User: The target is a cupredoxin-like domain-containing protein from Ectothiorhodospiraceae.

Target sequence: MNRSMMTLWLIPLLLTVGLTGSGCRHDQGASLPDRTLIVHVQNRTSETIPKVEIGYANVDTQQTTTILQLAPDKTRTITLNHEPGLGYSVEAHLADGNVLEICGGRHPESRVMREVITQESILSGIGKP

Starting minibinder, 81 residues: GEYFYIRYRRDDYDEDDLDRLLRLAEEFFDEPVPRRGDRYEEEFERYRDGRRRRIRRIYYGRYRFENEFDDDFVTVFIYRD

Structure prediction before any mutation:
């Protein structure tokens, strides 16, 4: 009695999920920008948020900025080298395992954004410097 | 004026839940929103991206809520004067 057991540990391919959600890219015919985009990310939940991923693009590149352990009521400010009008993705991995996401950066009149994370949703709007 | 938006799946959103919209405005704008105020609603269609979308607009004091309905999603815009 012999079972042929090839005990090769298949390393699970940890696919870092591309943050290129199909609804986050909104082309407006923009040229490549030189400017930075300021994003204030606020935790309005009662628990620490383990991870918030911000996915953004420049013409030919895809990039991710990650915020770890965002405490309740805390605001973290990040800076993106980002083309206006393309938008960015926000993916919040909450402590309970829930994942919230939204397309931000749809406010062409401002270079300062505010992403407010609640237990149920992400509120995407204009921030203050 | 300032505004923000939220995106919901259609089946996760109750368009008659005004209290939810008021709580969202309180959270984002960091201010109390009176539960008493003049209310007015209108409904129309908007063309965007070659598609016709139903818009339900609610005026409430200094706030304006717009629900933009798509096949699978609703985008809720919340404006403050």
């Amino acid at each position: 009695m012999n079972r042929s057991m090839m005990t090769l540990w298949l390393i699970p391919l940890l696919l870092t999920v591309g943050l290129t959600g199909s609804g986050c890219r909104h082309d407006q015919g923009a040229s490549l920008p030189d400017r930075t985009l300021i994003v204030h990310v606020q935790n309005r939940t009662s628990e620490t948020i383990p991870k918030v991923e911000i996915g953004y693009a420049n013409v030919d590149t895809q990039q991710t900025t990650t915020i770890l352990q965002l405490a309740p009521d805390k605001t973290r400010t990040i800076t993106l080298n980002h083309e206006p009008g393309l938008g960015y993705s926000v993916e919040a991995h909450l402590a309970d395992g829930n994942v919230l996401e939204i397309c931000g950066g749809r406010h062409p009149e401002s270079r300062v954004m505010r992403e407010v994370i609640t237990q149920e949703s992400i509120l995407s709007g204009i921030g203050k410097p | 004026g300032e505004y923000f938006y939220i995106r919901y799946r259609r089946d996760d959103y109750d368009e008659d839940d005004l209290d939810r919209l008021l709580r969202l405005a309180e959270e984002f704008f960091d201010e109390p929103v009176p539960r008493r105020g003049d209310r007015y609603e209108e409904e129309f269609e908007r063309y965007r991206d070659g598609r016709r979308r139903r818009i339900r607009r609610i005026y409430y004091g200094r706030y304006r809520f717009e629900n933009e309905f798509d096949d699978d999603f609703v985008t809720v815009f919340i404006y403050r004067d």

Where does the binder sit?

Advisor: It lies against target strands that include I102, R114, V116 and I122 through I126, bordered by loop residues such as R44, H107, T118, E120 and S121. In the binder's first strand, Y5 pairs its backbone with target S124, while F4 and I6 rest on target L123. The binder's first helix also meets that leucine, through L24 and F28. All structures and binding effects here are computed, not measured.

User: What does G37A do, in a binder loop?

Advisor: Predicted binding is weaker. Neither residue keeps contact with the target, so the interface offers no explanation. The loop may need a backbone shape that glycine adopts more easily.

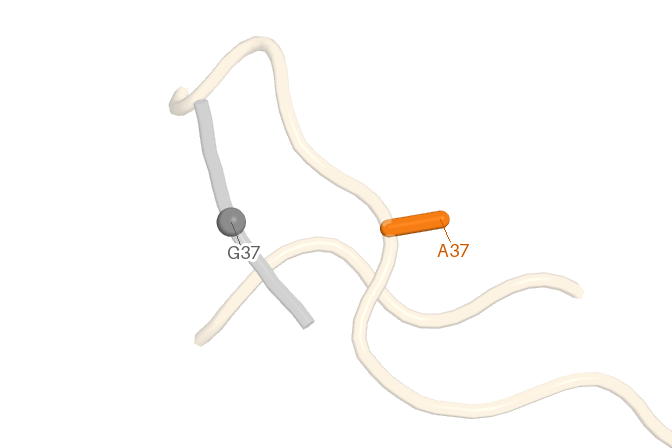
G37A has no target residue near enough to draw; close-ups show old side chains in gray, new ones in orange and target residues in blue. Dashes in these pictures mark polar contacts in a single prediction; the description keeps to bonds found in a majority of the models.

User: What about L24K, in the first helix?

Advisor: It is predicted to be harmless, and the baseline stays. Lysine keeps leucine's contact with target L123, adding a hydrogen bond to T118 and a salt bridge with E120. The cost of drawing a charge out of water may offset these gains.

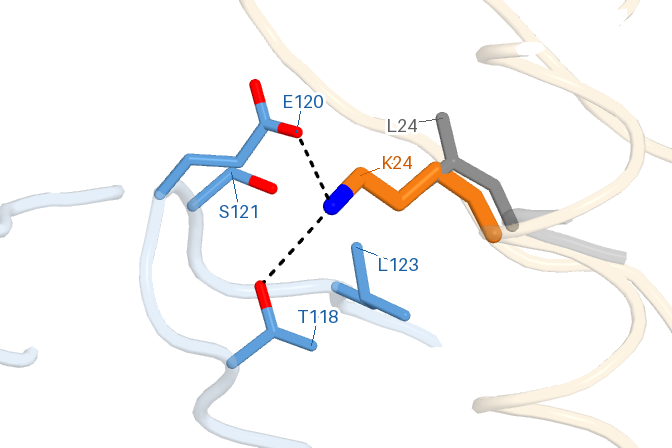
L24K with target T118, E120, S121 and L123.

User: And F28L, along the same helix?

Advisor: This is expected to hurt. Leucine still meets target V116 and L123 but loses phenylalanine's contacts with R114 and G125. The binder shifts, making new contacts elsewhere while its R20 loses a salt bridge with target E120. Leucine seems too small for this patch.

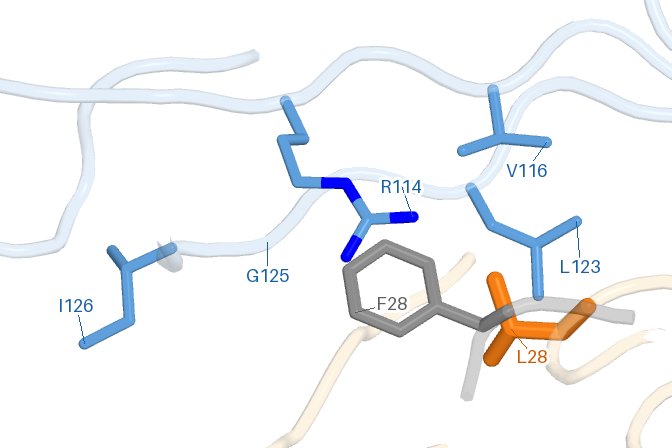
F28L with target R114, V116, L123 and G125.

User: How does R7M fare, in the first strand?

Advisor: Predicted binding is about the same, so arginine stays. The binder moves, exchanging a glancing contact with target I102 for equally faint ones with G18 and L19. Neither side chain appears to contribute much.

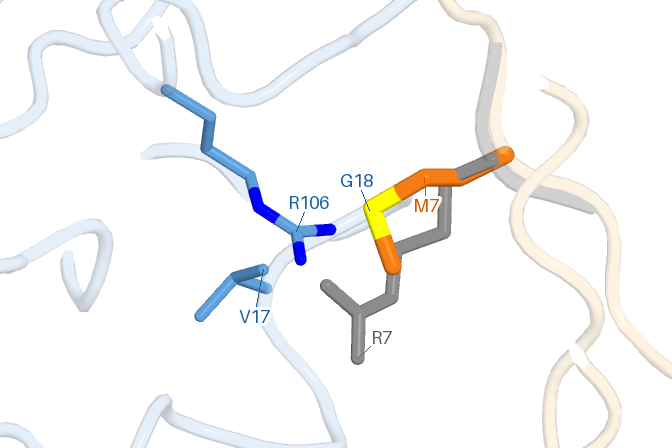
R7M with target V17, G18 and R106.

User: And F4I, in that strand?

Advisor: Predicted binding is far weaker. Phenylalanine rests against target L123, whereas the variant has no reliable placement. Hydrophobicity alone apparently does not suffice here.

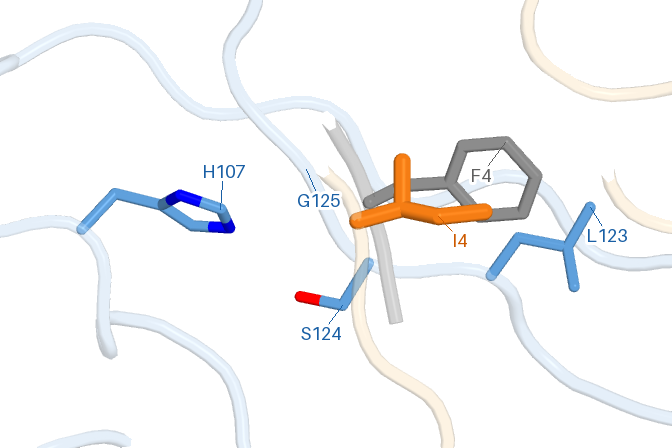
F4I with target H107, L123, S124 and G125.

User: What does E27L do, in the first helix?

Advisor: It is computed to be favorable and enters the baseline. The backbone hydrogen bond to target R44 remains, and leucine adds packing against T118. A nonpolar side chain plausibly suits that threonine's methyl group better than glutamate does.

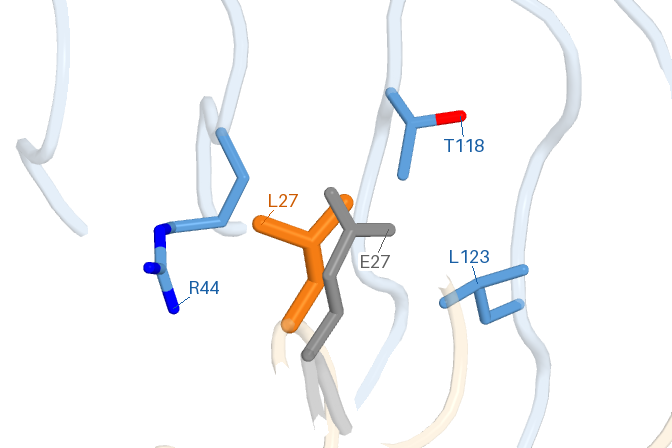
E27L with target R44, T118 and L123.

User: What about F4Y?

Advisor: It is expected to hurt badly. Tyrosine adds only a hydroxyl to the ring that meets target L123, yet the variant cannot be placed with confidence. There may be no room or hydrogen-bond partner for that group.

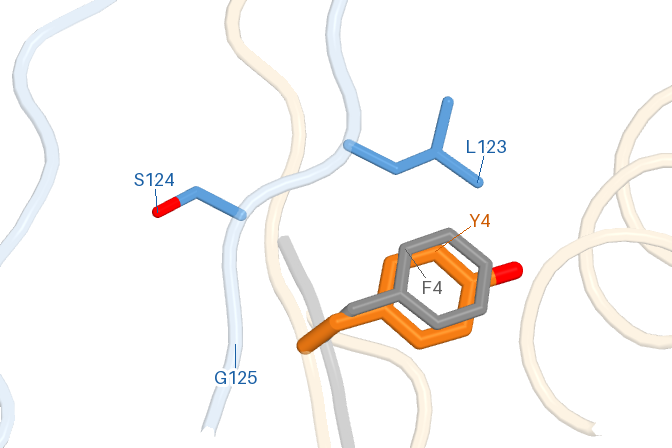
F4Y with target L123, S124 and G125.

User: And F77Y, in the fifth strand?

Advisor: This is computed to be neutral and is not kept. Neither ring steadily engages the target, which may be why a hydroxyl matters little here.

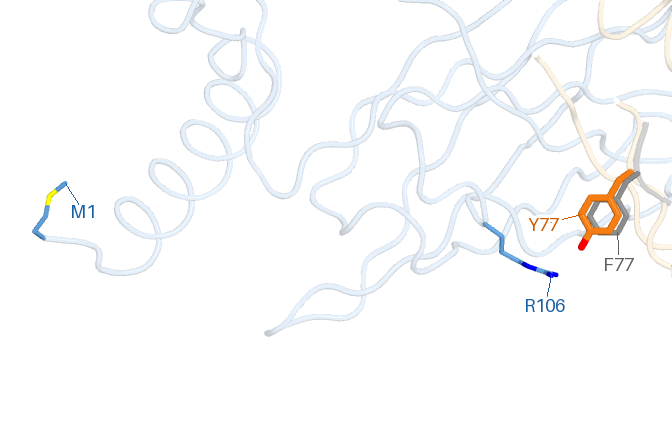
F77Y with target M1 and R106.

User: How about R48Q, in the second strand?

Advisor: Predicted binding is essentially unchanged. Binder R48 lies near the similarly charged target R106 in the starting design, but has no lasting target contact in the current baseline, and neither does glutamine. There may be little repulsion to relieve.

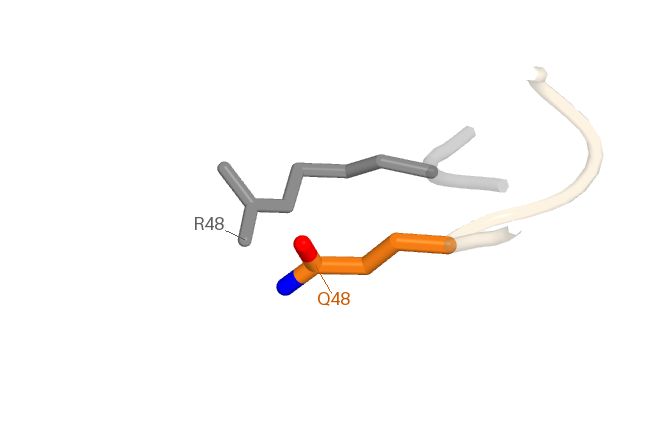
R48Q, with no target residue near enough to draw.

User: And R48T?

Advisor: It is predicted to be harmless, with no gain, so R48 stays. Threonine generally suits strands, but like arginine it forms no persistent target contact here.

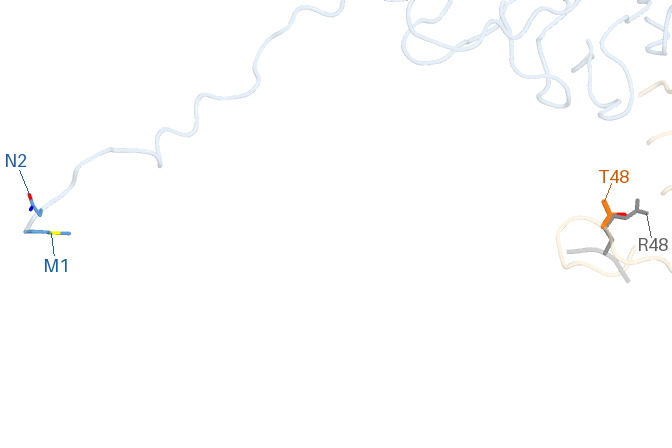
R48T with target M1 and N2.

User: What happens with R7Y?

Advisor: It is computed to be strongly unfavorable. Tyrosine settles against target I102, which arginine only grazes, and the binder shifts. The added contact does not explain the loss, though accommodating a rigid ring might disturb the wider fit.

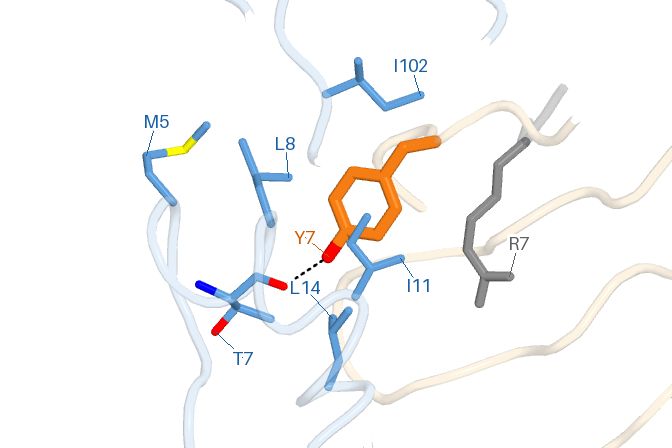
R7Y with target M5, T7, L8, I11, L14 and I102.

User: What about F28W?

Advisor: Predicted binding is stronger, and W28 joins L27 in the baseline. Tryptophan preserves the backbone hydrogen bond to target R114 and the packing against R114, V116, L123 and G125, and also reaches S124. Binder L27 now leans on target R44, giving up its hydrogen bond there and its T118 contact, and binder Y3 loses a hydrogen bond to target E109. Together with F28L, this suggests that the patch rewards a broad aromatic surface.

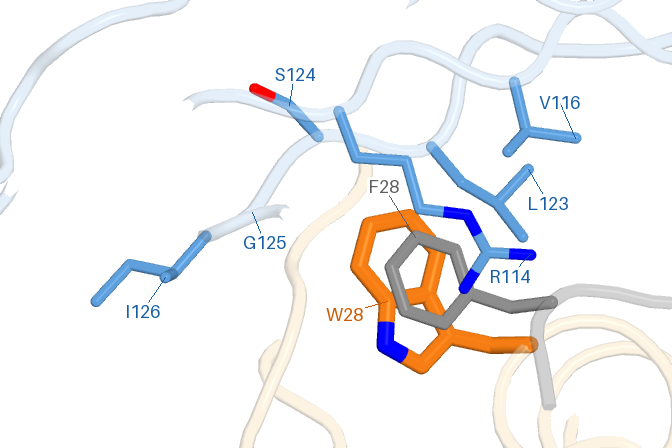
F28W with target R114, V116 and L123 through I126.

User: And F4W?

Advisor: This is predicted to be very harmful. Phenylalanine's fit against target L123 gives way to an uncertain binding arrangement, perhaps because the double ring is too bulky.

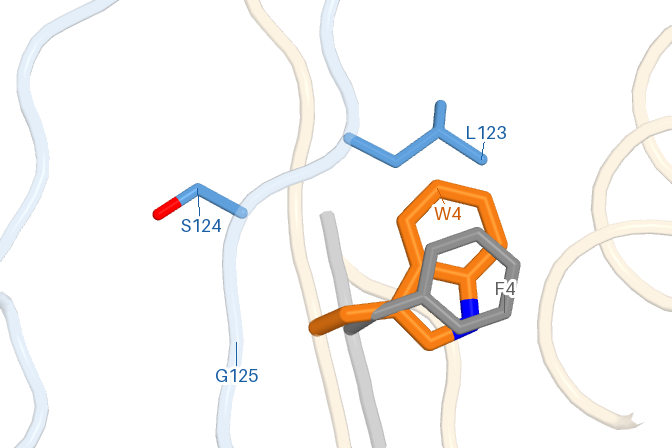
F4W with target L123, S124 and G125.

User: How does F4M fare?

Advisor: Predicted binding is weaker. Methionine still touches target L123, and binder E2 and Y3 even gain contacts with target G127 and I126, so the contacts leave the result unexplained. A flexible chain may fill this space less well than a flat ring.

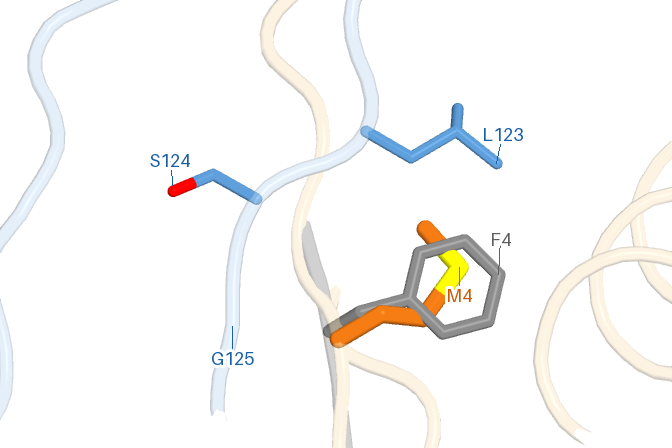
F4M with target L123, S124 and G125.

User: And F4A?

Advisor: It is computed to be unfavorable. Alanine loses target L123 and only brushes S124 and G125. Binder Y5 also loses a hydrogen bond to target S124, and binder R20 its salt bridge with target E120. A methyl group probably leaves the space underfilled.

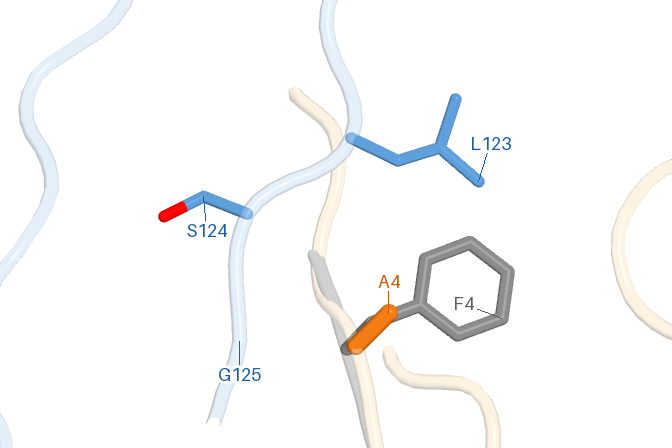
F4A with target L123, S124 and G125.

User: What does I6F do, further along that strand?

Advisor: It is expected to help and is carried forward. Phenylalanine retains the contact with target L123 and extends to S121, while binder Y8 gains packing against target E120. Wider coverage of this target loop may account for the benefit.

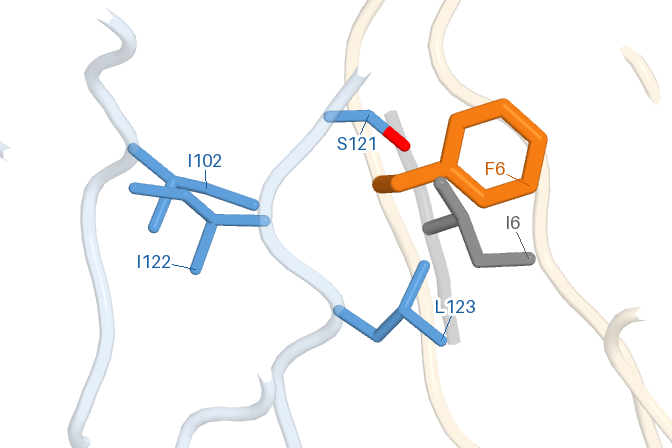
I6F with target I102, S121, I122 and L123.

User: What about F4Q?

Advisor: Predicted binding is much weaker, and the variant has no dependable position on the target. A polar amide is presumably a poor substitute for the ring beside target L123.

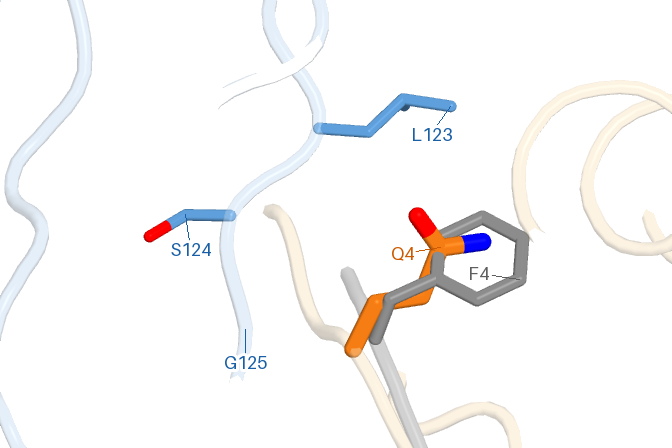
F4Q with target L123, S124 and G125.

User: And F6T?

Advisor: It is predicted to be helpful, and this variant becomes the baseline. Threonine still meets target L123, but replaces the ring's packing against S121 with a hydrogen bond and makes another to the I122 backbone. The binder shifts, and its Y8 also hydrogen-bonds to target S121. Both replacements for isoleucine engage that serine, so reaching it may matter more than size, with polar pairing apparently the better match.

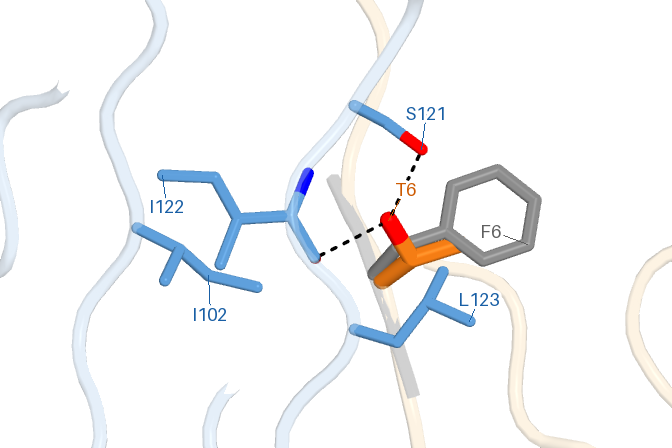
F6T with target I102, S121, I122 and L123.

User: Which design comes out best overall?

Advisor: It is I6T/E27L/F28W, whose predicted binding is far stronger than the starting design's, with a confidently modelled interface.

Final sequence: GEYFYTRYRRDDYDEDDLDRLLRLAELWFDEPVPRRGDRYEEEFERYRDGRRRRIRRIYYGRYRFENEFDDDFVTVFIYRD

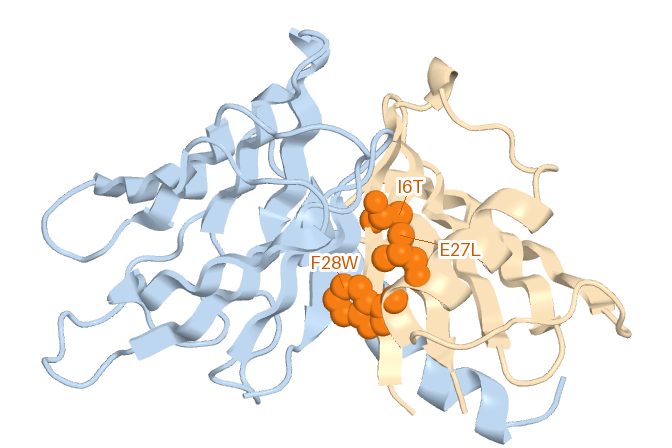
The final complex, with the target in pale blue, the binder in pale orange and the I6T/E27L/F28W side chains as orange spheres.

User: What does this target want from a binder?

Advisor: The predictions favor a strand and a helix that together surround target L123, using binder F4, T6, L24 and W28. Along the strand, binder Y5 pairs with target S124 and covers I102, while binder Y3 rests on target H107. Position 6 does best with a small hydrogen-bonding side chain, threonine, which joins Y8 in engaging target S121. On the helix, they favor a broad aromatic at 28 and leucine over glutamate at 27, with binder R20 bridging to target E120. Lysine is tolerated at binder position 24, and the edits at 48 and 77 make little difference.

The predictions argue most firmly against replacing binder F4: methionine and alanine are unfavorable, and isoleucine, tyrosine, tryptophan and glutamine far more so. They also disfavor tyrosine at binder position 7, shrinking 28 to leucine, and exchanging the loop glycine at 37 for alanine.